Tuning a minibinder to a CinA family protein

The target was a CinA family protein from Gammaproteobacteria. Its site combined helices, strands and connecting loops, with both nonpolar and charged side chains on the surface. The binder was a 69-residue miniprotein that presented two helices joined by a loop. All structures and binding outcomes here were computed, and none was measured in an assay.

Target sequence: MPETEIVRICEHIGIRLRELGGHLVTVESCTGGGIAWHITSVSGSSDWFDRSLVTYSNRAKTELAGVPEVLIDEHGAVSEQTAVAMAEGGMAFSGADFALSVTGIAGPDGGSEEKPVGTVCFAWSHRGPGDFRVVETDTRRFPGSRNDVRLASILHALAGFSSMLDRVGNRQGS

Starting binder: MSEKEKTLEELRKQWKEAGKIYVALVPSAIENLGITDPTEEERVKSKLRQIYFKIAGIYQKAIFAVKRL

The predicted pose of the binder on its target:
């Protein structure tokens, strides 16, 4: 069921990105490359998907995506601030027009009272008018096992990106 | 430590300092410019973020180039 929905979402993303003339970069952590795996399972995704950075460790977030080390120190690796830096770094280092990022606590360990297991932060970024970057964020707490949290994160990241593309397309069509 | 390793360490140190400067600069700029409109605040944050990531890209490329020596 979720995989069928993910395929439909990826197909819609492809339609919108071909219309907008843009490419997507993903920056993953807790999802382990699962977003890229699902995107690349869809035929023709190379037309609109550029690359994925799997920044699993904190050092990888800094080295691969340029996330400031102090930002991780102050807000944690699982934070909207870190998710924004991951997405923006992905865009900056790849030249892609759109980015999404996911960082979270899939469990069973690693949670705290303030960020319990299942806490996942998202960012979606794109170029706005005059080359300003526009970023949207969300924080969710998903129930279930480690794999349940990872799958829910993949679905939410892609669904949120699809919704953002619809909003971008509507404004440009005006 | 080799000269190559010393150079890599210095580049990483400079990159870390650039990150610290950027993170501190954002709230300082908002306050000093008297920005209270949330839309304008986000525009300023976005511009400073873009500038930082251009700088970060330079350090990433420099580190990669030195490693290949």
């Amino acid at each position: 069921m979720p995989e069928t929905e993910i395929v439909r979402i990826c197909e819609h993303i492809g339609i919108r990105l071909r219309e907008l003339g843009g490419h997507l970069v993903t920056v993953e952590s807790c999802t382990g490359g699962g977003i890229a795996w699902h995107i690349t399972s869809v035929s023709g995704s190379s037309d609109w998907f550029d690359r994925s950075l799997v920044t699993y460790s904190n050092r990888a977030k800094t080295e691969l995506a340029g996330v400031p080390e102090v930002l991780i120190d102050e807000h944690g690796a699982v934070s909207e601030q870190t998710a924004v830096a991951m997405a923006e770094g992905g865009m900056a280092f790849s030249g892609a027009d759109f980015a999404l990022s996911v960082t979270g606590i899939a469990g069973p360990d690693g949670g705290s009272e303030e960020k319990p297991v299942g806490t996942v932060c998202f960012a979606w970024s794109h170029r706005g008018p005059g080359d300003f970057r526009v970023v949207e964020t969300d924080t969710r707490r998903f129930p279930g096992s480690r794999n349940d949290v990872r799958l829910a994160s993949i679905l939410h990241a892609l669904a949120g990106f699809s919704s953002m593309l619809d909003r971008v397309g509507n404004r440009q069509g005006s | 430590m080799s000269e190559k390793e010393k150079t890599l360490e210095e580049l990483r140190k400079q990159w870390k300092e650039a990150g610290k400067i950027y993170v501190a600069l954002v709230p300082s700029a908002i306050e000093n410019l008297g920005i209270t409109d949330p839309t304008e605040e986000e525009r300023v944050k976005s511009k400073l973020r873009q500038i930082y990531f251009k700088i970060a890209g330079i350090y990433q490329k420099a580190i990669f180039a030195v490693k290949r020596l």

Every mutation was made in the binder, and each mutant was compared with the baseline, the best design up to that point.

The first mutant combined W15Y and K16Y in helix 1 with L33Q in the loop. Predicted binding was much stronger, and it became the baseline. W15 had only skimmed the target, whereas Y15 rested against target T62 and hydrogen-bonded to its backbone. Y16 kept the lysine's contact with target E69, reached V70 and hydrogen-bonded to D73. Q33 formed hydrogen bonds with target T137, where leucine had made no lasting contact. The pose also shifted, bringing binder Y22 against target L71 and A85 and into a hydrogen bond with E88. The new polar groups plausibly suited their partners, but their separate contributions were unknown.

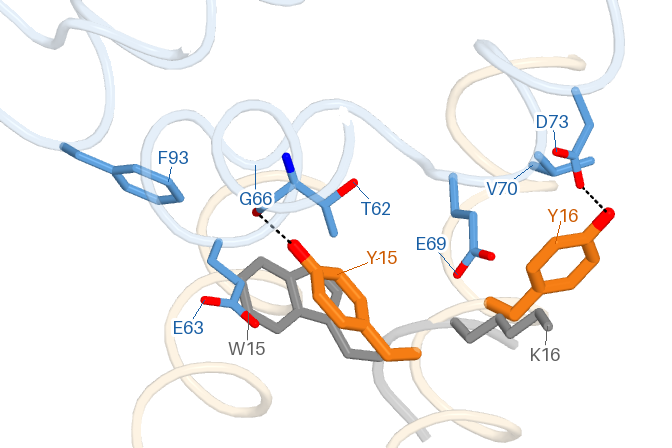
K16Y and W15Y near target T62, E69, V70 and D73, with old side chains gray, new ones orange and target residues blue. The close-ups each come from a single predicted structure, whose polar contacts are dashed; a bond that most other predictions lack is treated as absent in the text.

The next mutant carried G34P in the loop and K47R in helix 2. It was predicted to bind better and replaced the baseline. Glycine had grazed target V135, while proline lay against E136. K47 had brushed target G130, and R47 found no regular partner. Elsewhere, binder V26, I30 and I35 gained contacts with target V84, T137 and F132, respectively, although Q33 loosened its hold on T137. Proline restricts the backbone and may have steadied the loop, but it was not tested alone.

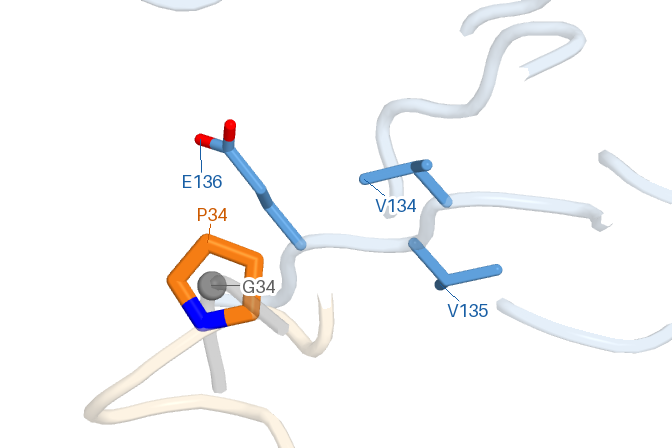
G34P beside target V134, V135 and E136.

Y22H in helix 1 was paired with F53L in helix 2, and predicted binding was much weaker. H22 still touched target P68 but lost the tyrosine's contacts with L71 and A85 and its hydrogen bond to E88. F53 had covered a largely nonpolar patch of target G66, A85, E88, G89, A92 and F93, of which leucine missed A85 and F93. The smaller side chains probably left this surface underfilled. The baseline was kept.

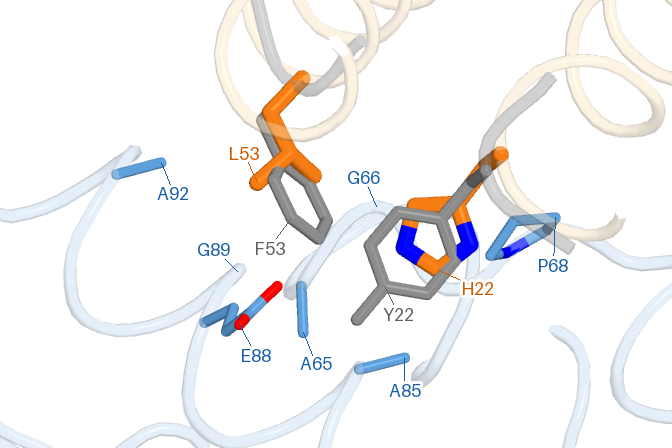
F53L and Y22H among target G66, P68, A85, E88, G89 and A92.

With Y22D and E31D in helix 1 and Y52Q in helix 2, the design was far less likely to bind, by the model, and was discarded. It could not be placed reliably on the target, so its new contacts were unknown. In the baseline, both tyrosines had leaned on target P68, and Y52 had hydrogen-bonded to the backbone of G66, while E31 had no consistent partner. Aromatic rings stack well against proline, so losing both was a plausible cause.

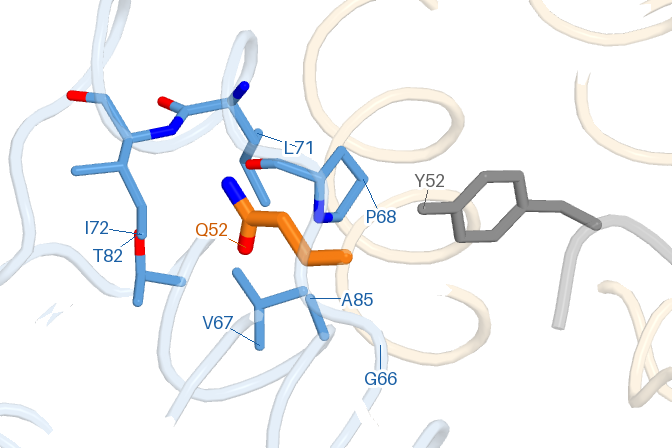
Y52Q near target G66, V67 and P68, with the mutant overlaid on the baseline pose.

Another mutant joined Y22L with I35Q in the loop and R49T in helix 2. It was predicted to bind much worse and was dropped. L22 retained target P68 and L71 but lost A85 and the hydrogen bond to E88. The short, neutral T49 could not replace the arginine's salt bridge to that same glutamate. Q35 left target F132 for hydrogen bonds with H126 and R171, which apparently did not make up for the losses.

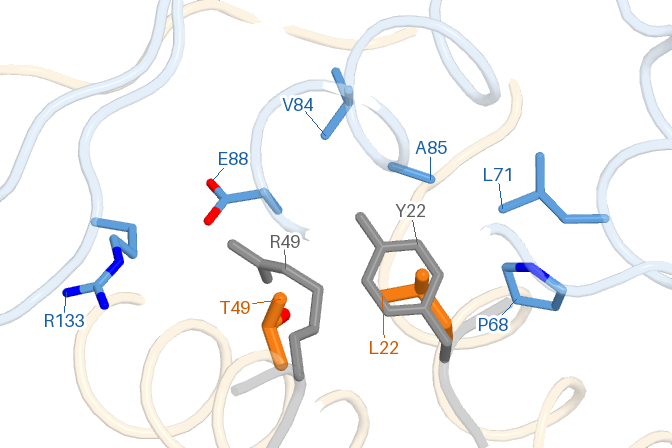
Y22L and R49T near target P68, L71, A85 and E88.

The single loop mutation T36Q left predicted binding essentially unchanged, and the baseline stayed. Threonine had lightly touched target V134 and R171, and glutamine only brushed R171. The longer polar side chain evidently found little to use here.

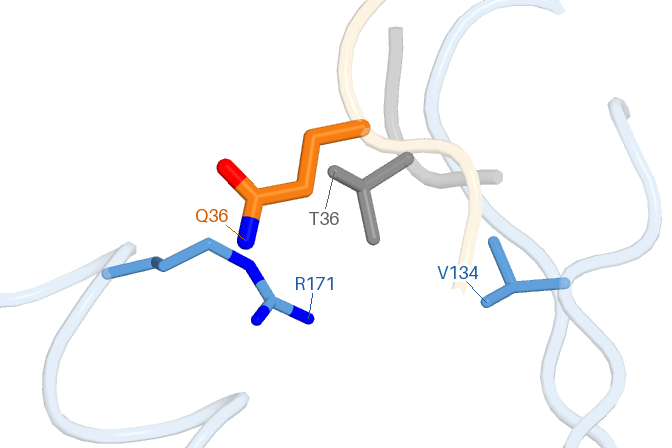
T36Q beside target V134 and R171.

F53R, G57Q and F64Q, all in helix 2, made predicted binding much weaker and were rejected. No dependable pose emerged. G57 had only skirted target F93, and F64 had made no stable target contact. Replacing the F53 ring with a charged side chain over a largely nonpolar patch was the likeliest problem, though glutamine at 57 might also have crowded the interface.

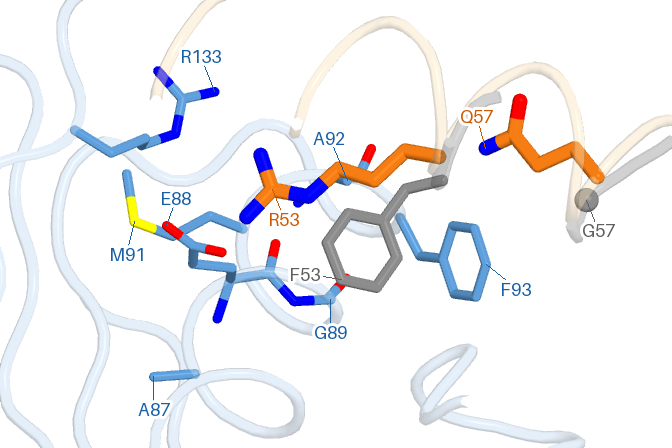
F53R and G57Q near target G89, A92 and F93, with the mutant superimposed on the baseline pose.

Combining I35T in the loop with A56L in helix 2 gave a design predicted to bind far worse, which was set aside. I35 had rested on target F132, while the smaller, more polar threonine merely grazed V134. A56 had sat lightly by target G66 and F93, and leucine reached P68 instead. Lost hydrophobic contact at 35, excess bulk at 56, or both could have been responsible.

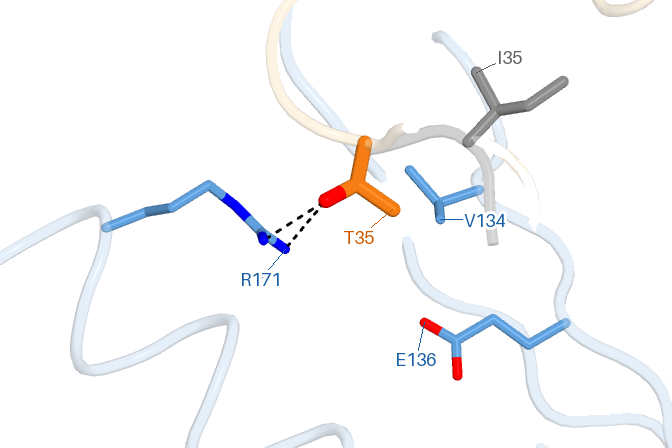
I35T near target V134, E136 and R171, with the baseline binder overlaid on the mutant's pose.

The loop reversion P34G came with S46D and F64E in helix 2. By the model, this mutant was much less likely to bind, so the baseline stood. Glycine gave up the contact with target E136, and position 64 remained out of contact. S46 had hydrogen-bonded to the backbone of target R133. Aspartate still touched F132 and R133 but lost that bond and put a negative charge near E88, where repulsion would be expected. Binder Y16 also lost its bond to target D73, and Y22 slipped off L71 and A85.

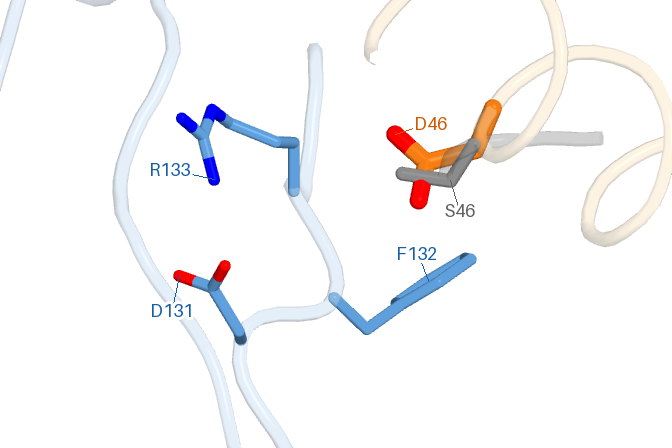
S46D beside target D131, F132 and R133.

P34K, F53Y and A56S were then introduced together. Predicted binding was much weaker, and none was retained. K34 lost the proline's contact with target E136, while S56 touched G66 and F93 as faintly as alanine had. Y53 gained a hydrogen bond to the backbone of target G89 but no longer met A85. The pose moved, drawing binder Y22 away from target L71 and A85. The added hydroxyl may have fitted the patch poorly, although the loop mutation could also have contributed.

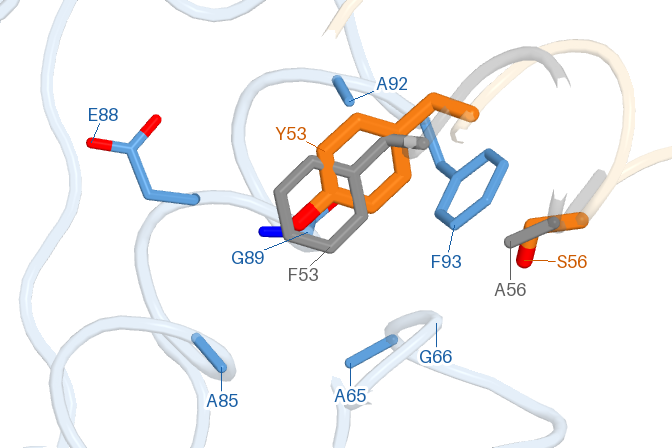
F53Y and A56S among target G66, A85, G89, A92 and F93.

A mutant with P38L in the loop and Q50F in helix 2 was predicted to bind worse and was not kept. Leucine contacted target F132, as proline had. Q50 had hydrogen-bonded to target R133 and the backbone of D131. Phenylalanine lay against A92 and R133 but could form neither bond, and the pose shifted. This spot seemed better served by a polar side chain.

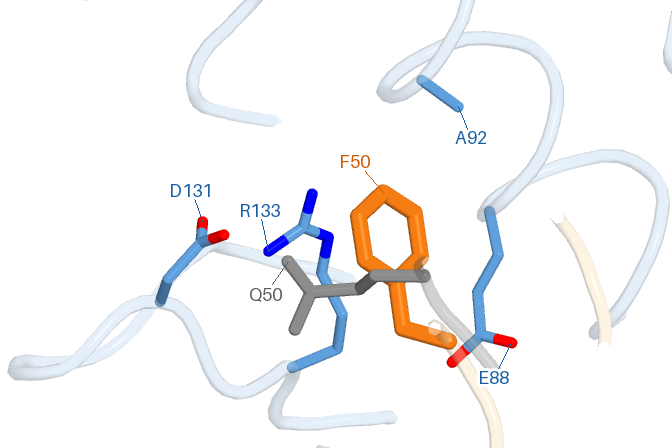
Q50F near target A92, D131 and R133.

Y16W and E31V, both in helix 1, left the design about as likely to bind, by the model, and the baseline was unchanged. Tryptophan spanned target E69, V70 and D73 without the tyrosine's hydrogen bond to D73. Valine just reached target E136 and T137, where glutamate had no lasting contact. The broader ring may have compensated for the missing bond.

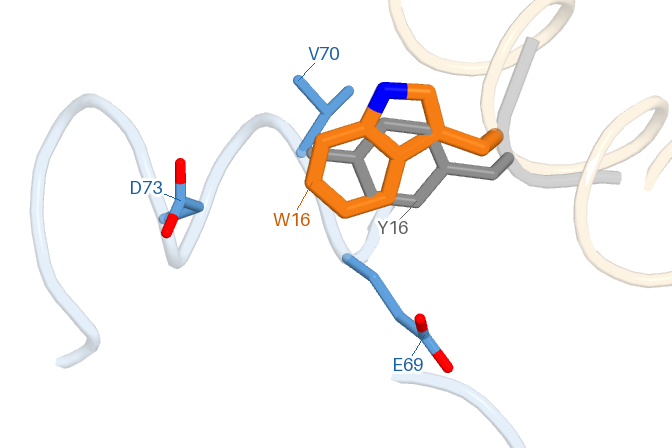
Y16W against target E69, V70 and D73.

The single mutation P27E in helix 1 made predicted binding stronger, and this mutant became the baseline. Proline had not engaged the target consistently. Glutamate lay against target H75 and hydrogen-bonded to it, despite the nearby negative charge of E74. Binder I30 also gained contacts with target Q81 and V84, and Q33 with E136. The new bond and closer packing presumably outweighed any repulsion.

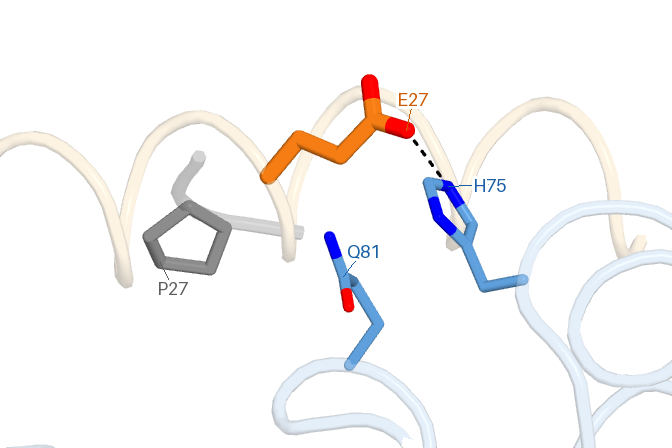
P27E near target H75 and Q81.

G19Y and E27L in helix 1 were combined with F53I. The mutant was predicted to bind far worse and was discarded, having yielded no trustworthy pose. G19 had sat close to target P68 and V70, perhaps leaving too little room for tyrosine. Leucine could not reproduce the hydrogen bond to target H75, and isoleucine lacked the broad face of F53. Any of these could have mattered.

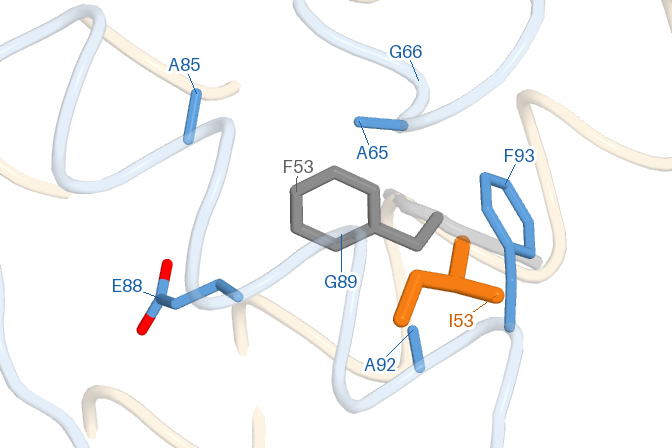
F53I near target G66, A85, G89, A92 and F93, with the mutant overlaid on the baseline pose.

With E27A alone, predicted binding was much weaker, and glutamate was retained. The model again failed to settle on a pose. Alanine could not hydrogen-bond to target H75 through its side chain, but neither could the earlier proline, which had supported a pose. The contacts therefore did not fully explain the size of the loss.

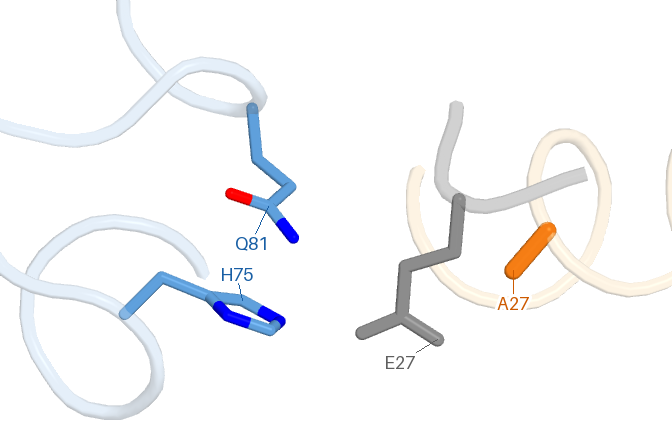
E27A near target H75 and Q81, with the mutant superimposed on the baseline pose.

The best design overall carried W15Y, K16Y, P27E, L33Q, G34P and K47R. It was predicted to bind far better than the starting binder, with a confidently modelled interface.

Final binder: MSEKEKTLEELRKQYYEAGKIYVALVESAIENQPITDPTEEERVKSRLRQIYFKIAGIYQKAIFAVKRL

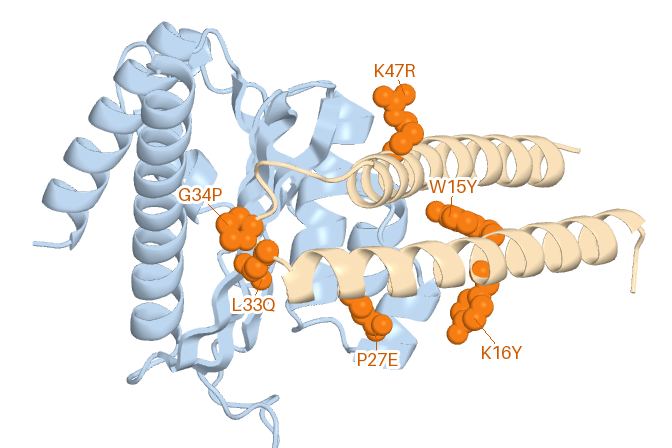
The final complex, with the target pale blue, the binder pale orange and the side chains that differ from the start shown as orange spheres.

The predictions favored an aromatic center: binder F53 on the target patch around G89, A92 and F93, Y22 reaching from target P68 and L71 to E88, and Y52 against P68. Around it, they favored tyrosine at binder 15 by target T62, tyrosine or tryptophan at 16 by V70, and hydrophobic I35 on F132. The preferred polar pairings were binder E27 with target H75, Q33 with T137, S46 with the R133 backbone, R49 with E88, and Q50 with D131 and R133. Proline was favored at binder 34, while 31 and 36 tolerated the substitutions that left the rest of the interface largely intact.

The predictions argued against replacing binder Y22 or F53, adding bulk at 19 or 56, placing an acid at 46, and removing the polar groups at 27 or 50. Of these preferences, only that for glutamate at 27 was isolated by single mutations, and the others were inferred from contacts and combined mutants.